Designing a nanobody against a bacterial ASCH domain-containing protein

Target, a bacterial ASCH domain-containing protein: MKSRTYTGINIQWPISEEITSGRKTIETRTYALPEKFLNQEMLLIETPGKSQAFKSRIVAIIKFVSSTEYKSKTEFYKDVSKHLVDKNSPWAWKDKKKYGWGVKVIKTFSPPIEFKGKKGIVYTKNISVDHWN

Starting nanobody, numbered sequentially along the chain: QVQLVESGGGLVQAGGSLRLSCAASGRTSSTYAMGWFRQAPGKERESVAAISPSGRSTHYADSVKGRFTISRDNSKNTVYLQMNSLKPEDTAVYYCAALQPPTGDEVESYEYWGQGTQVTVSS

Predicted structure:
């Protein structure tokens, strides 16, 4: 049995499920992908948010493979099939810059791995996951 | 921006079934996760069931697993809670909620609530 240490990223359900299903291939942010995360395997930590329907859990290993600055509303909505943020979303194009982080799912966990996360953080360092390659 | 109207509550004998409906109006509801919550007298409101915008993912409280089923019909902007094998402890006001979690690094989330419908399960 091998153990690997990862950085985890918190993403709320059901946005997390859009990623793990492969439907969402671009994660949108207001800042460029930090260079330290480029092409690094990370854990996707699914959080319940206001649904309160479950406890936070590790659902996948993912990798961010690109960071693209959107220069206009038109450019942003050309990728709507990838980021799934349509014009009716509260998160639709606004005054803030948008970046698209290309994301790939490396592995999903079924069942999800229990994780005692902290509220109010985005990244958690040094998470150990036991697995066979 | 989203208005929710619950229906289908009422009085039912233990062991019986009841189906709650939650009709959404306003903005297109296909981007919202939906939830059913309940609050019994003297207790905190608790999550009962939740369903993703597409309907592909559902979650249930342990106390209702195997008895309750959440579903949605996006063409009708309606969410349902089928409640089977009802118990007296299921007696509560049931609330429908539309939930818009933040995407990316947005910090605000939006939640919209119905006014609730009473479910009473007699022994």

Every structure and binding outcome here comes from computation, and nothing was measured.

What happens when the starting nanobody, our first parent, has serine 57 changed to valine in CDR2 and aspartate 105 to serine in CDR3? Predicted affinity falls sharply. In the parent, Ser57 hydrogen-bonds to target Trp13, while Asp105 bonds to target Thr30 and lies against Arg29 and Tyr31. Valine lacks the hydroxyl, and serine is shorter than aspartate and uncharged. Either could matter, but the variant has no reliable pose to inspect.

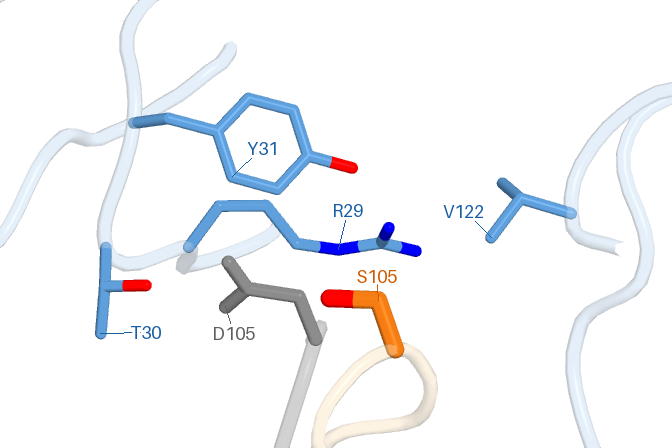
Aspartate 105 to serine beside target Arg29, Thr30 and Tyr31, with the old side chain gray, the new one orange and target residues blue. These views use one predicted model apiece and draw its polar contacts as dashes; a bond that most other predictions lack is treated as absent in the text.

What about aspartate 105 to asparagine, serine 109 to leucine and glutamate 111 to proline, all in CDR3? Together they are expected to reduce affinity greatly. Asparagine removes a negative charge near target Arg29, leucine adds bulk where Ser109 grazed target Lys50 and Trp91, and proline cannot make Glu111's salt bridge to Lys50. The complex is too uncertain to separate these effects.

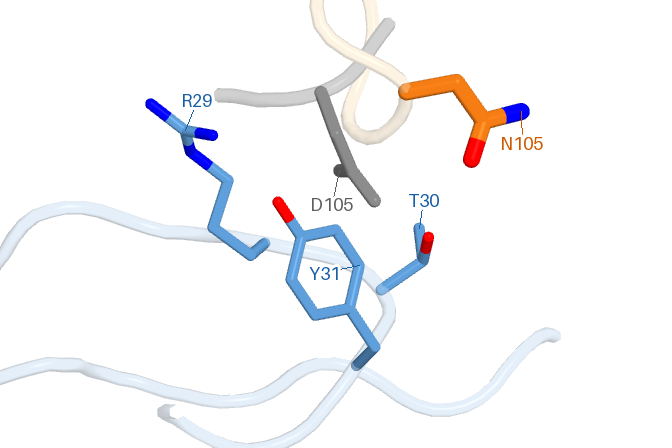
Aspartate 105 to asparagine beside target Arg29, Thr30 and Tyr31.

How does CDR2 respond to isoleucine 51 to valine and serine 57 to threonine? Predicted affinity decreases steeply. Ile51 only brushed target Trp13, whereas Ser57 hydrogen-bonded to it. Threonine keeps the hydroxyl, so its branching may be the difficulty, as valine's may have been. With no dependable pose, that remains a guess.

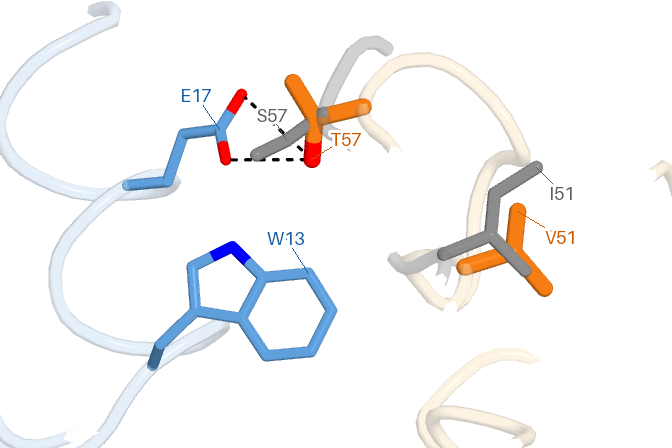
Serine 57 to threonine and isoleucine 51 to valine, with target Trp13 and Glu17.

What follows from proline 102 to alanine and valine 107 to asparagine in CDR3? Predicted affinity rises sharply, and this design becomes the parent. Pro102 rested on target Gln12 and Trp91, and alanine keeps only the Trp91 contact. Neither side chain at 107 touches the target consistently. Farther away, binder Thr28, Ser29 and Ser30 in CDR1 gain hydrogen bonds to target Asn88 and Asp86, although Asp105 loses its bonds to target Thr30. Removing the proline ring may let the binder settle differently, but neither substitution is tested alone.

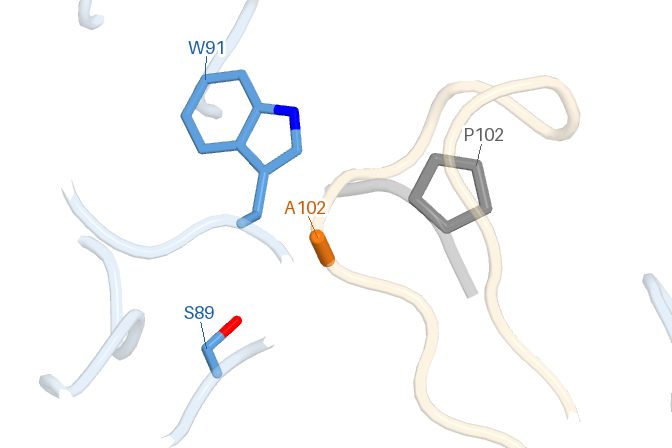
Proline 102 to alanine near target Ser89 and Trp91, with the earlier binder laid onto the new pose.

What do serine 52 to valine in CDR2, with proline 101 to aspartate and alanine 102 to phenylalanine in CDR3, do to this parent? They bring a large fall in predicted affinity. Ser52 sat against target Trp13, Pro101 against Gln12, Pro14 and Ile15, and Ala102 against Trp91. The variant cannot be placed with confidence, but a charge on that partly nonpolar patch and extra bulk beside the tryptophans are plausible problems.

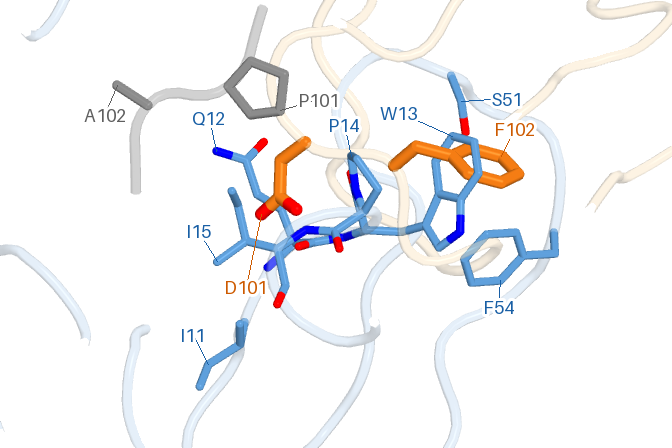
Proline 101 to aspartate and alanine 102 to phenylalanine near target Gln12, Trp13, Pro14 and Ile15, with the variant laid onto the parent's pose.

How does the parent fare with serine 52 to aspartate and serine 109 to valine? Predicted affinity drops far. These serines lay against target Trp13 and Lys50, respectively. Both replacements are larger, and aspartate brings a charge to an aromatic surface. Crowding is possible, though no trustworthy pose is available to show it.

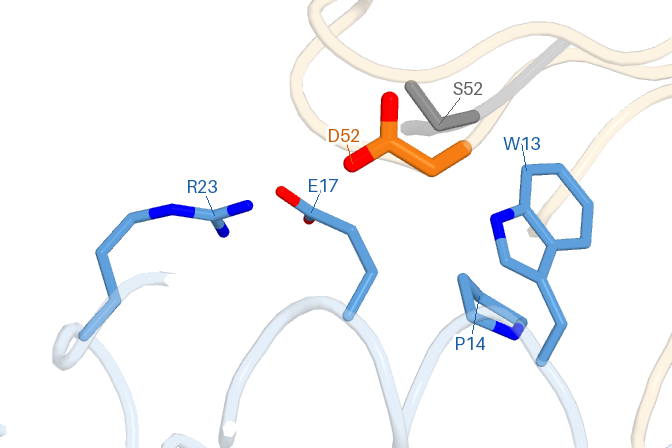
Serine 52 to aspartate near target Trp13, Pro14, Glu17 and Arg23.

What comes of proline 101 to valine, serine 109 to glycine and tyrosine 110 to valine in CDR3? The combination is expected to reduce affinity substantially. Val101 keeps proline's contacts and adds target Trp13 and Trp91. However, Gly109 hardly reaches target Lys50, Val110 loses tyrosine's contact with target Pro90, and the CDR1 bonds to Asp86 and Asn88 disappear. Extra packing at one position apparently cannot offset the losses elsewhere.

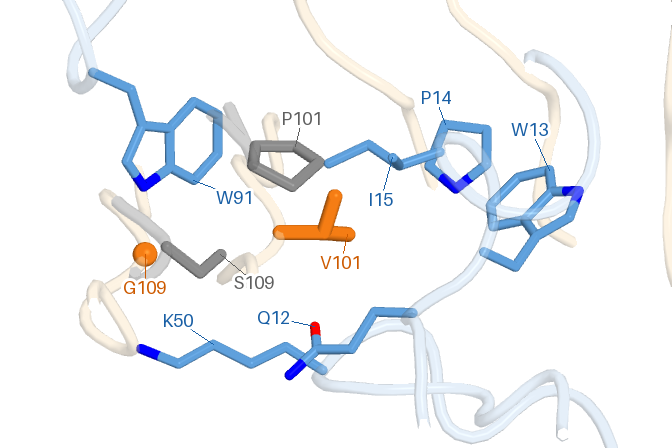
Proline 101 to valine and serine 109 to glycine, with target Gln12, Trp13, Pro14, Ile15, Lys50 and Trp91.

What is the effect of arginine 56 to lysine in CDR2 and tyrosine 110 to aspartate in CDR3? Predicted affinity decreases greatly. Lys56 no longer sits close to the like charge of target Arg23, which might seem helpful. But Asp110 loses the contact with target Pro90, the binder shifts, and the CDR1 bonds again break. A small charged group is probably a poor substitute for an aromatic ring against proline.

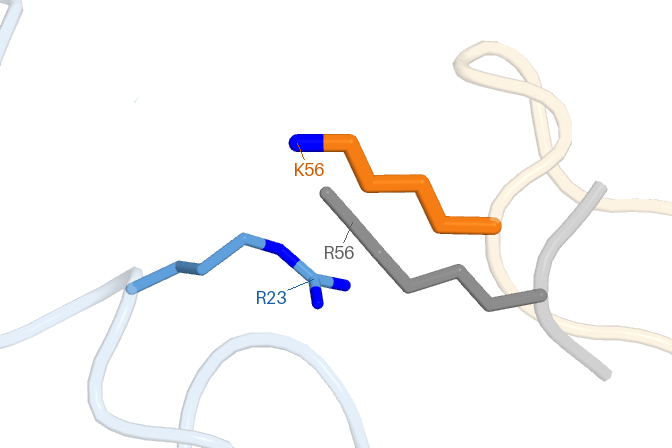
Arginine 56 to lysine beside target Arg23.

Suppose each loop changes, with arginine 27 to serine in CDR1, proline 53 to alanine in CDR2 and leucine 99 to isoleucine in CDR3? Predicted affinity falls. Ser27 loses arginine's hydrogen bond to the target Lys87 backbone and its contact with Asn88, and Ala53 no longer reaches target Pro14. Ile99 still meets target Lys50 and Ser51, as leucine did. The lost contacts may contribute, but none is isolated.

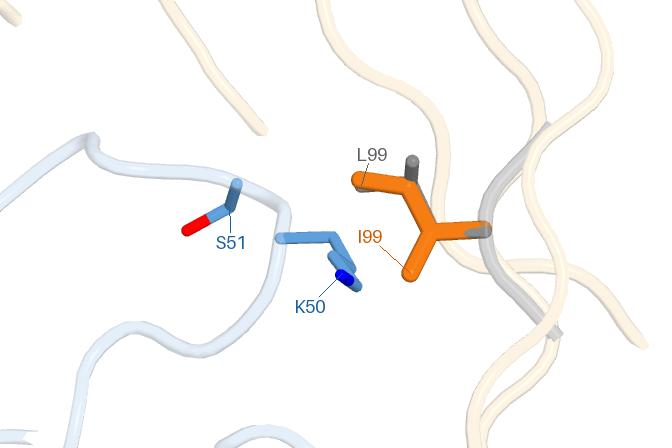
Leucine 99 to isoleucine beside target Lys50 and Ser51.

And arginine 27 to threonine and serine 30 to tyrosine in CDR1, with proline 101 to threonine in CDR3? Predicted affinity increases, and all three are carried into a new parent. Thr27 and Tyr30 make no lasting target contact, and the CDR1 bonds to target Asp86, Lys87 and Asn88 are lost. Thr101 gives up target Pro14 but still lies against Gln12 and Ile15, and now hydrogen-bonds to Gln12. Binder Ala102 gains a backbone bond to target Lys24 and a contact with Val85, while binder Gln100 reaches Trp91. A better-seated CDR3 seems to outweigh the CDR1 losses.

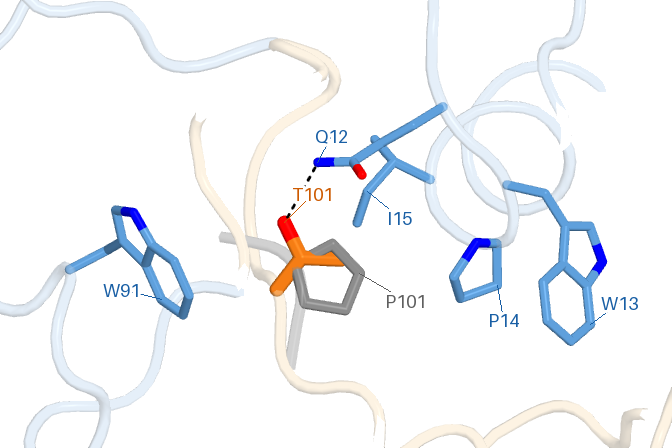
Proline 101 to threonine among target Gln12, Trp13, Pro14, Ile15 and Trp91.

What happens with arginine 56 to glycine and threonine 101 to valine? This pair is expected to reduce affinity. Glycine removes the positive charge near target Arg23. Valine resembles threonine in shape and adds contact with target Pro14, but cannot form its hydrogen bond to Gln12. Nearby, binder Thr103 loses its bonds to target Glu27 and Thr28. This suggests that the hydroxyl at 101 matters, although glycine may share the blame.

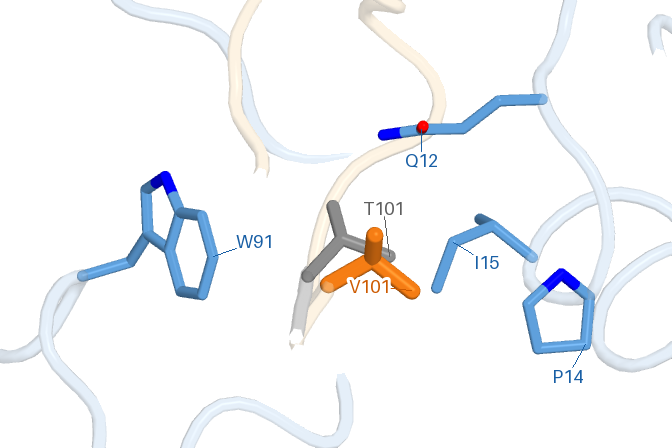
Threonine 101 to valine beside target Gln12, Pro14, Ile15 and Trp91.

What about serine 109 to threonine and tyrosine 110 to alanine? Predicted affinity falls a long way. Thr109 only skims target Lys50, where serine packed, and Ala110 loses tyrosine's contacts with target Pro90 and Trp91. The bonds from binder Thr101 to Gln12 and Ala102 to Lys24 also vanish. The tyrosine ring may help brace the whole loop.

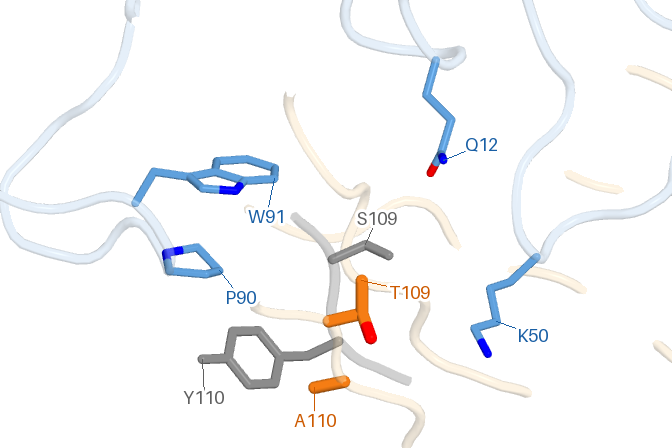
Serine 109 to threonine and tyrosine 110 to alanine, with target Gln12, Lys50, Pro90 and Trp91.

How do histidine 59 to tyrosine in CDR2 and tyrosine 110 to tryptophan in CDR3 compare with the parent? They give a large decrease in predicted affinity. Tyr59 still touches target Trp13 and Phe54, but trades histidine's hydrogen bond to Trp13 for one to Arg57 and leaves Ala53. Trp110 retains target Pro90 and Trp91. Binder Ser47, Leu99 and Gln100 lose packing against target Gln52, Ser51 and Trp91, respectively. The larger rings may displace other parts of the interface, though these changes do not clearly explain so large a fall.

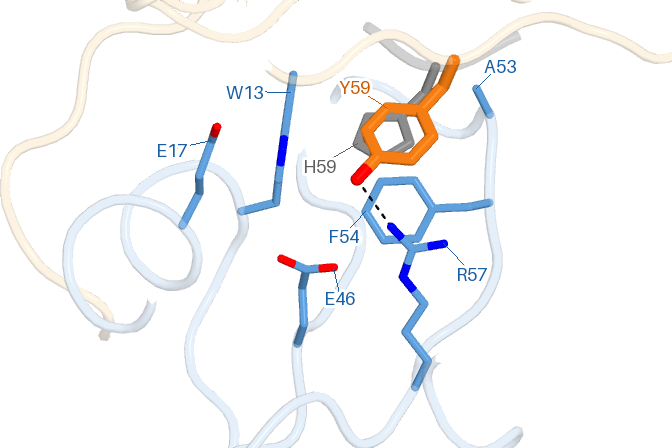
Histidine 59 to tyrosine near target Trp13, Ala53, Phe54 and Arg57.

What results from serine 52 to leucine and alanine 102 to valine? Predicted affinity drops sharply, and no credible pose emerges. Ser52 lay against target Trp13, while Ala102 fitted against Val85 and Trp91 with its backbone bonded to Lys24. Every enlargement tried at either position accompanies a large predicted loss, which suggests tight spaces.

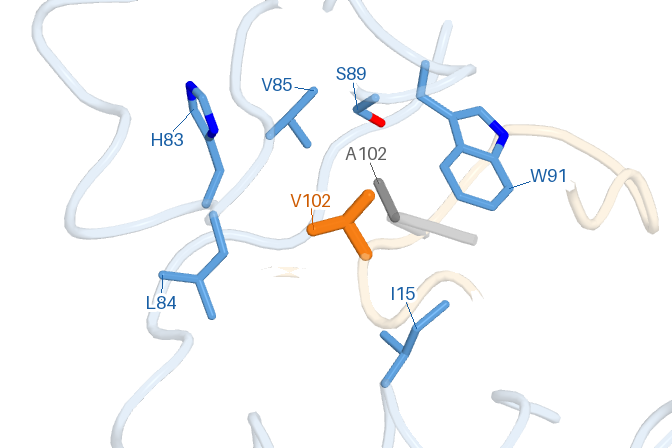
Alanine 102 to valine near target Ile15, Val85, Ser89 and Trp91.

How do alanine 50 to serine and serine 57 to tyrosine in CDR2 combine with aspartate 105 to glutamine in CDR3? They are expected to reduce affinity considerably. Ser50 exchanges alanine's packing on target Trp13 for a hydrogen bond to Gln52. Tyr57 touches target Glu17 but loses serine's bonds to both Glu17 and Trp13. Gln105 keeps the backbone bond to target Gln12 and the contact with Arg29, without aspartate's complementary charge. Binder Glu111 also loses its salt bridge to Lys50. A loosened hold on Trp13 is one likely contributor.

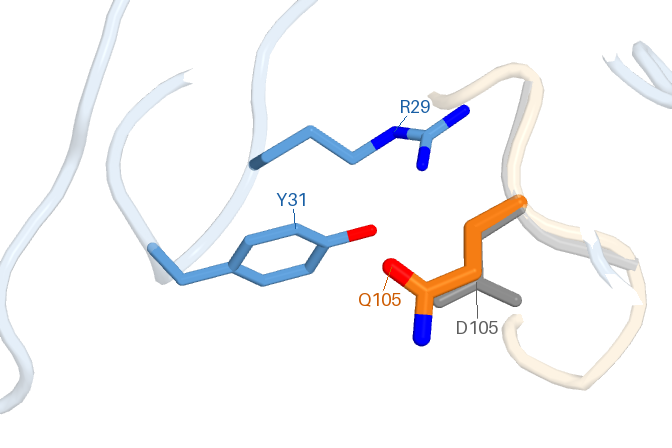
Aspartate 105 to glutamine beside target Arg29 and Tyr31.

What do leucine 99 to isoleucine and glycine 104 to arginine do in CDR3? Predicted affinity decreases steeply. Leu99 rested on target Lys50 and Ser51, and the Gly104 backbone bonded to target Gln12 and Glu27. Isoleucine preserved leucine's contacts earlier, so suspicion falls on arginine, which may crowd this close backbone approach. The variant's placement is too uncertain to confirm it.

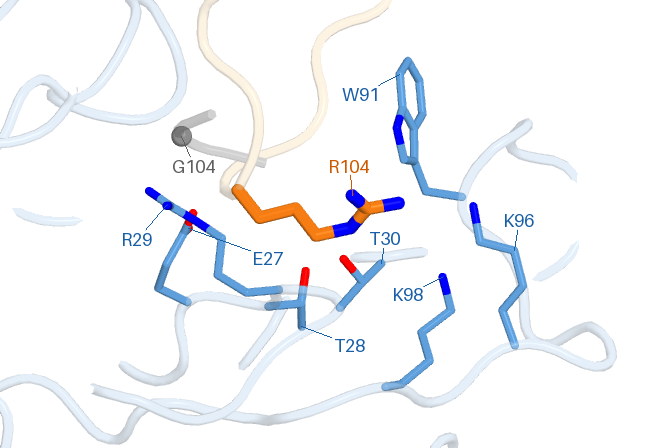
Glycine 104 to arginine near target Glu27, Arg29, Trp91 and Lys98, with the variant laid onto the parent's pose.

What follows from threonine 103 to isoleucine and serine 109 to alanine in CDR3? Predicted affinity falls greatly. Thr103 hydrogen-bonded to target Glu27 and the Thr28 backbone, bonded through its own backbone to Gln12, and lay against Trp91. Ser109 met target Lys50. Both substitutions remove a hydroxyl, and the one at 103 seems the costlier loss, although there is no reliable pose to check.

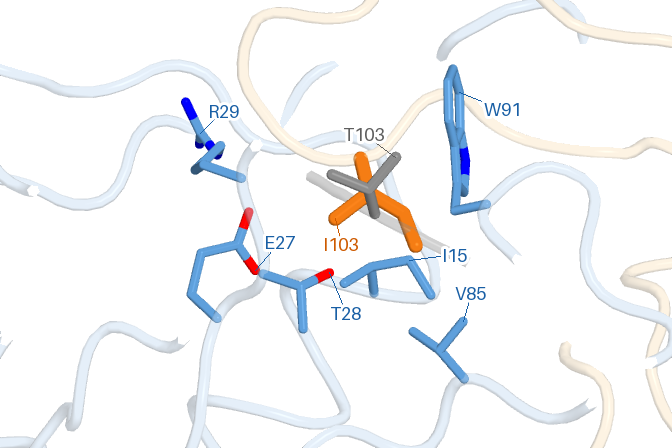
Threonine 103 to isoleucine near target Glu27, Thr28, Val85 and Trp91.

The best design overall carries Thr27, Tyr30, Thr101, Ala102 and Asn107. Its interface is confidently modelled, and its predicted affinity is far above that of the starting nanobody.

Final nanobody: QVQLVESGGGLVQAGGSLRLSCAASGTTSYTYAMGWFRQAPGKERESVAAISPSGRSTHYADSVKGRFTISRDNSKNTVYLQMNSLKPEDTAVYYCAALQTATGDENESYEYWGQGTQVTVSS

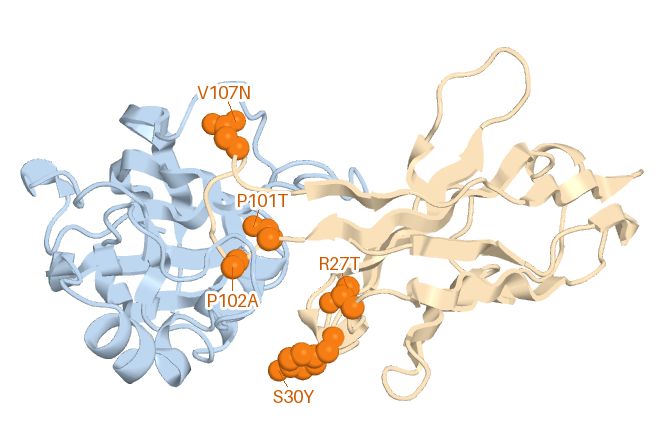
The final complex, with the target pale blue, the binder pale orange and side chains that differ from the start as orange spheres.

What does this target want from a binder? Every design combines substitutions, so preferences at single positions are inferences. The predictions favor a CDR3 that lies closely along target Gln12, Glu27 and Trp91. On the binder, that means a small hydroxyl-bearing threonine at 101 and 103, alanine at 102 and glycine at 104. They also favor keeping Asp105 beside target Arg29, Tyr110 against Pro90 and Trp91, and Leu99, Ser109 and Glu111 around Lys50.

Around target Trp13, the predictions favor the binder's small Ala50 and Ser52 for packing, with Ser57 and His59 supplying hydrogen bonds and Pro53 meeting neighboring Pro14. The CDR1 bonds appear dispensable when CDR3 is well seated. The changes to avoid are added bulk at binder positions 52, 57, 102 and 104, loss of the hydroxyls at 101 and 103, and replacement of Tyr110 with either a smaller side chain or a larger ring.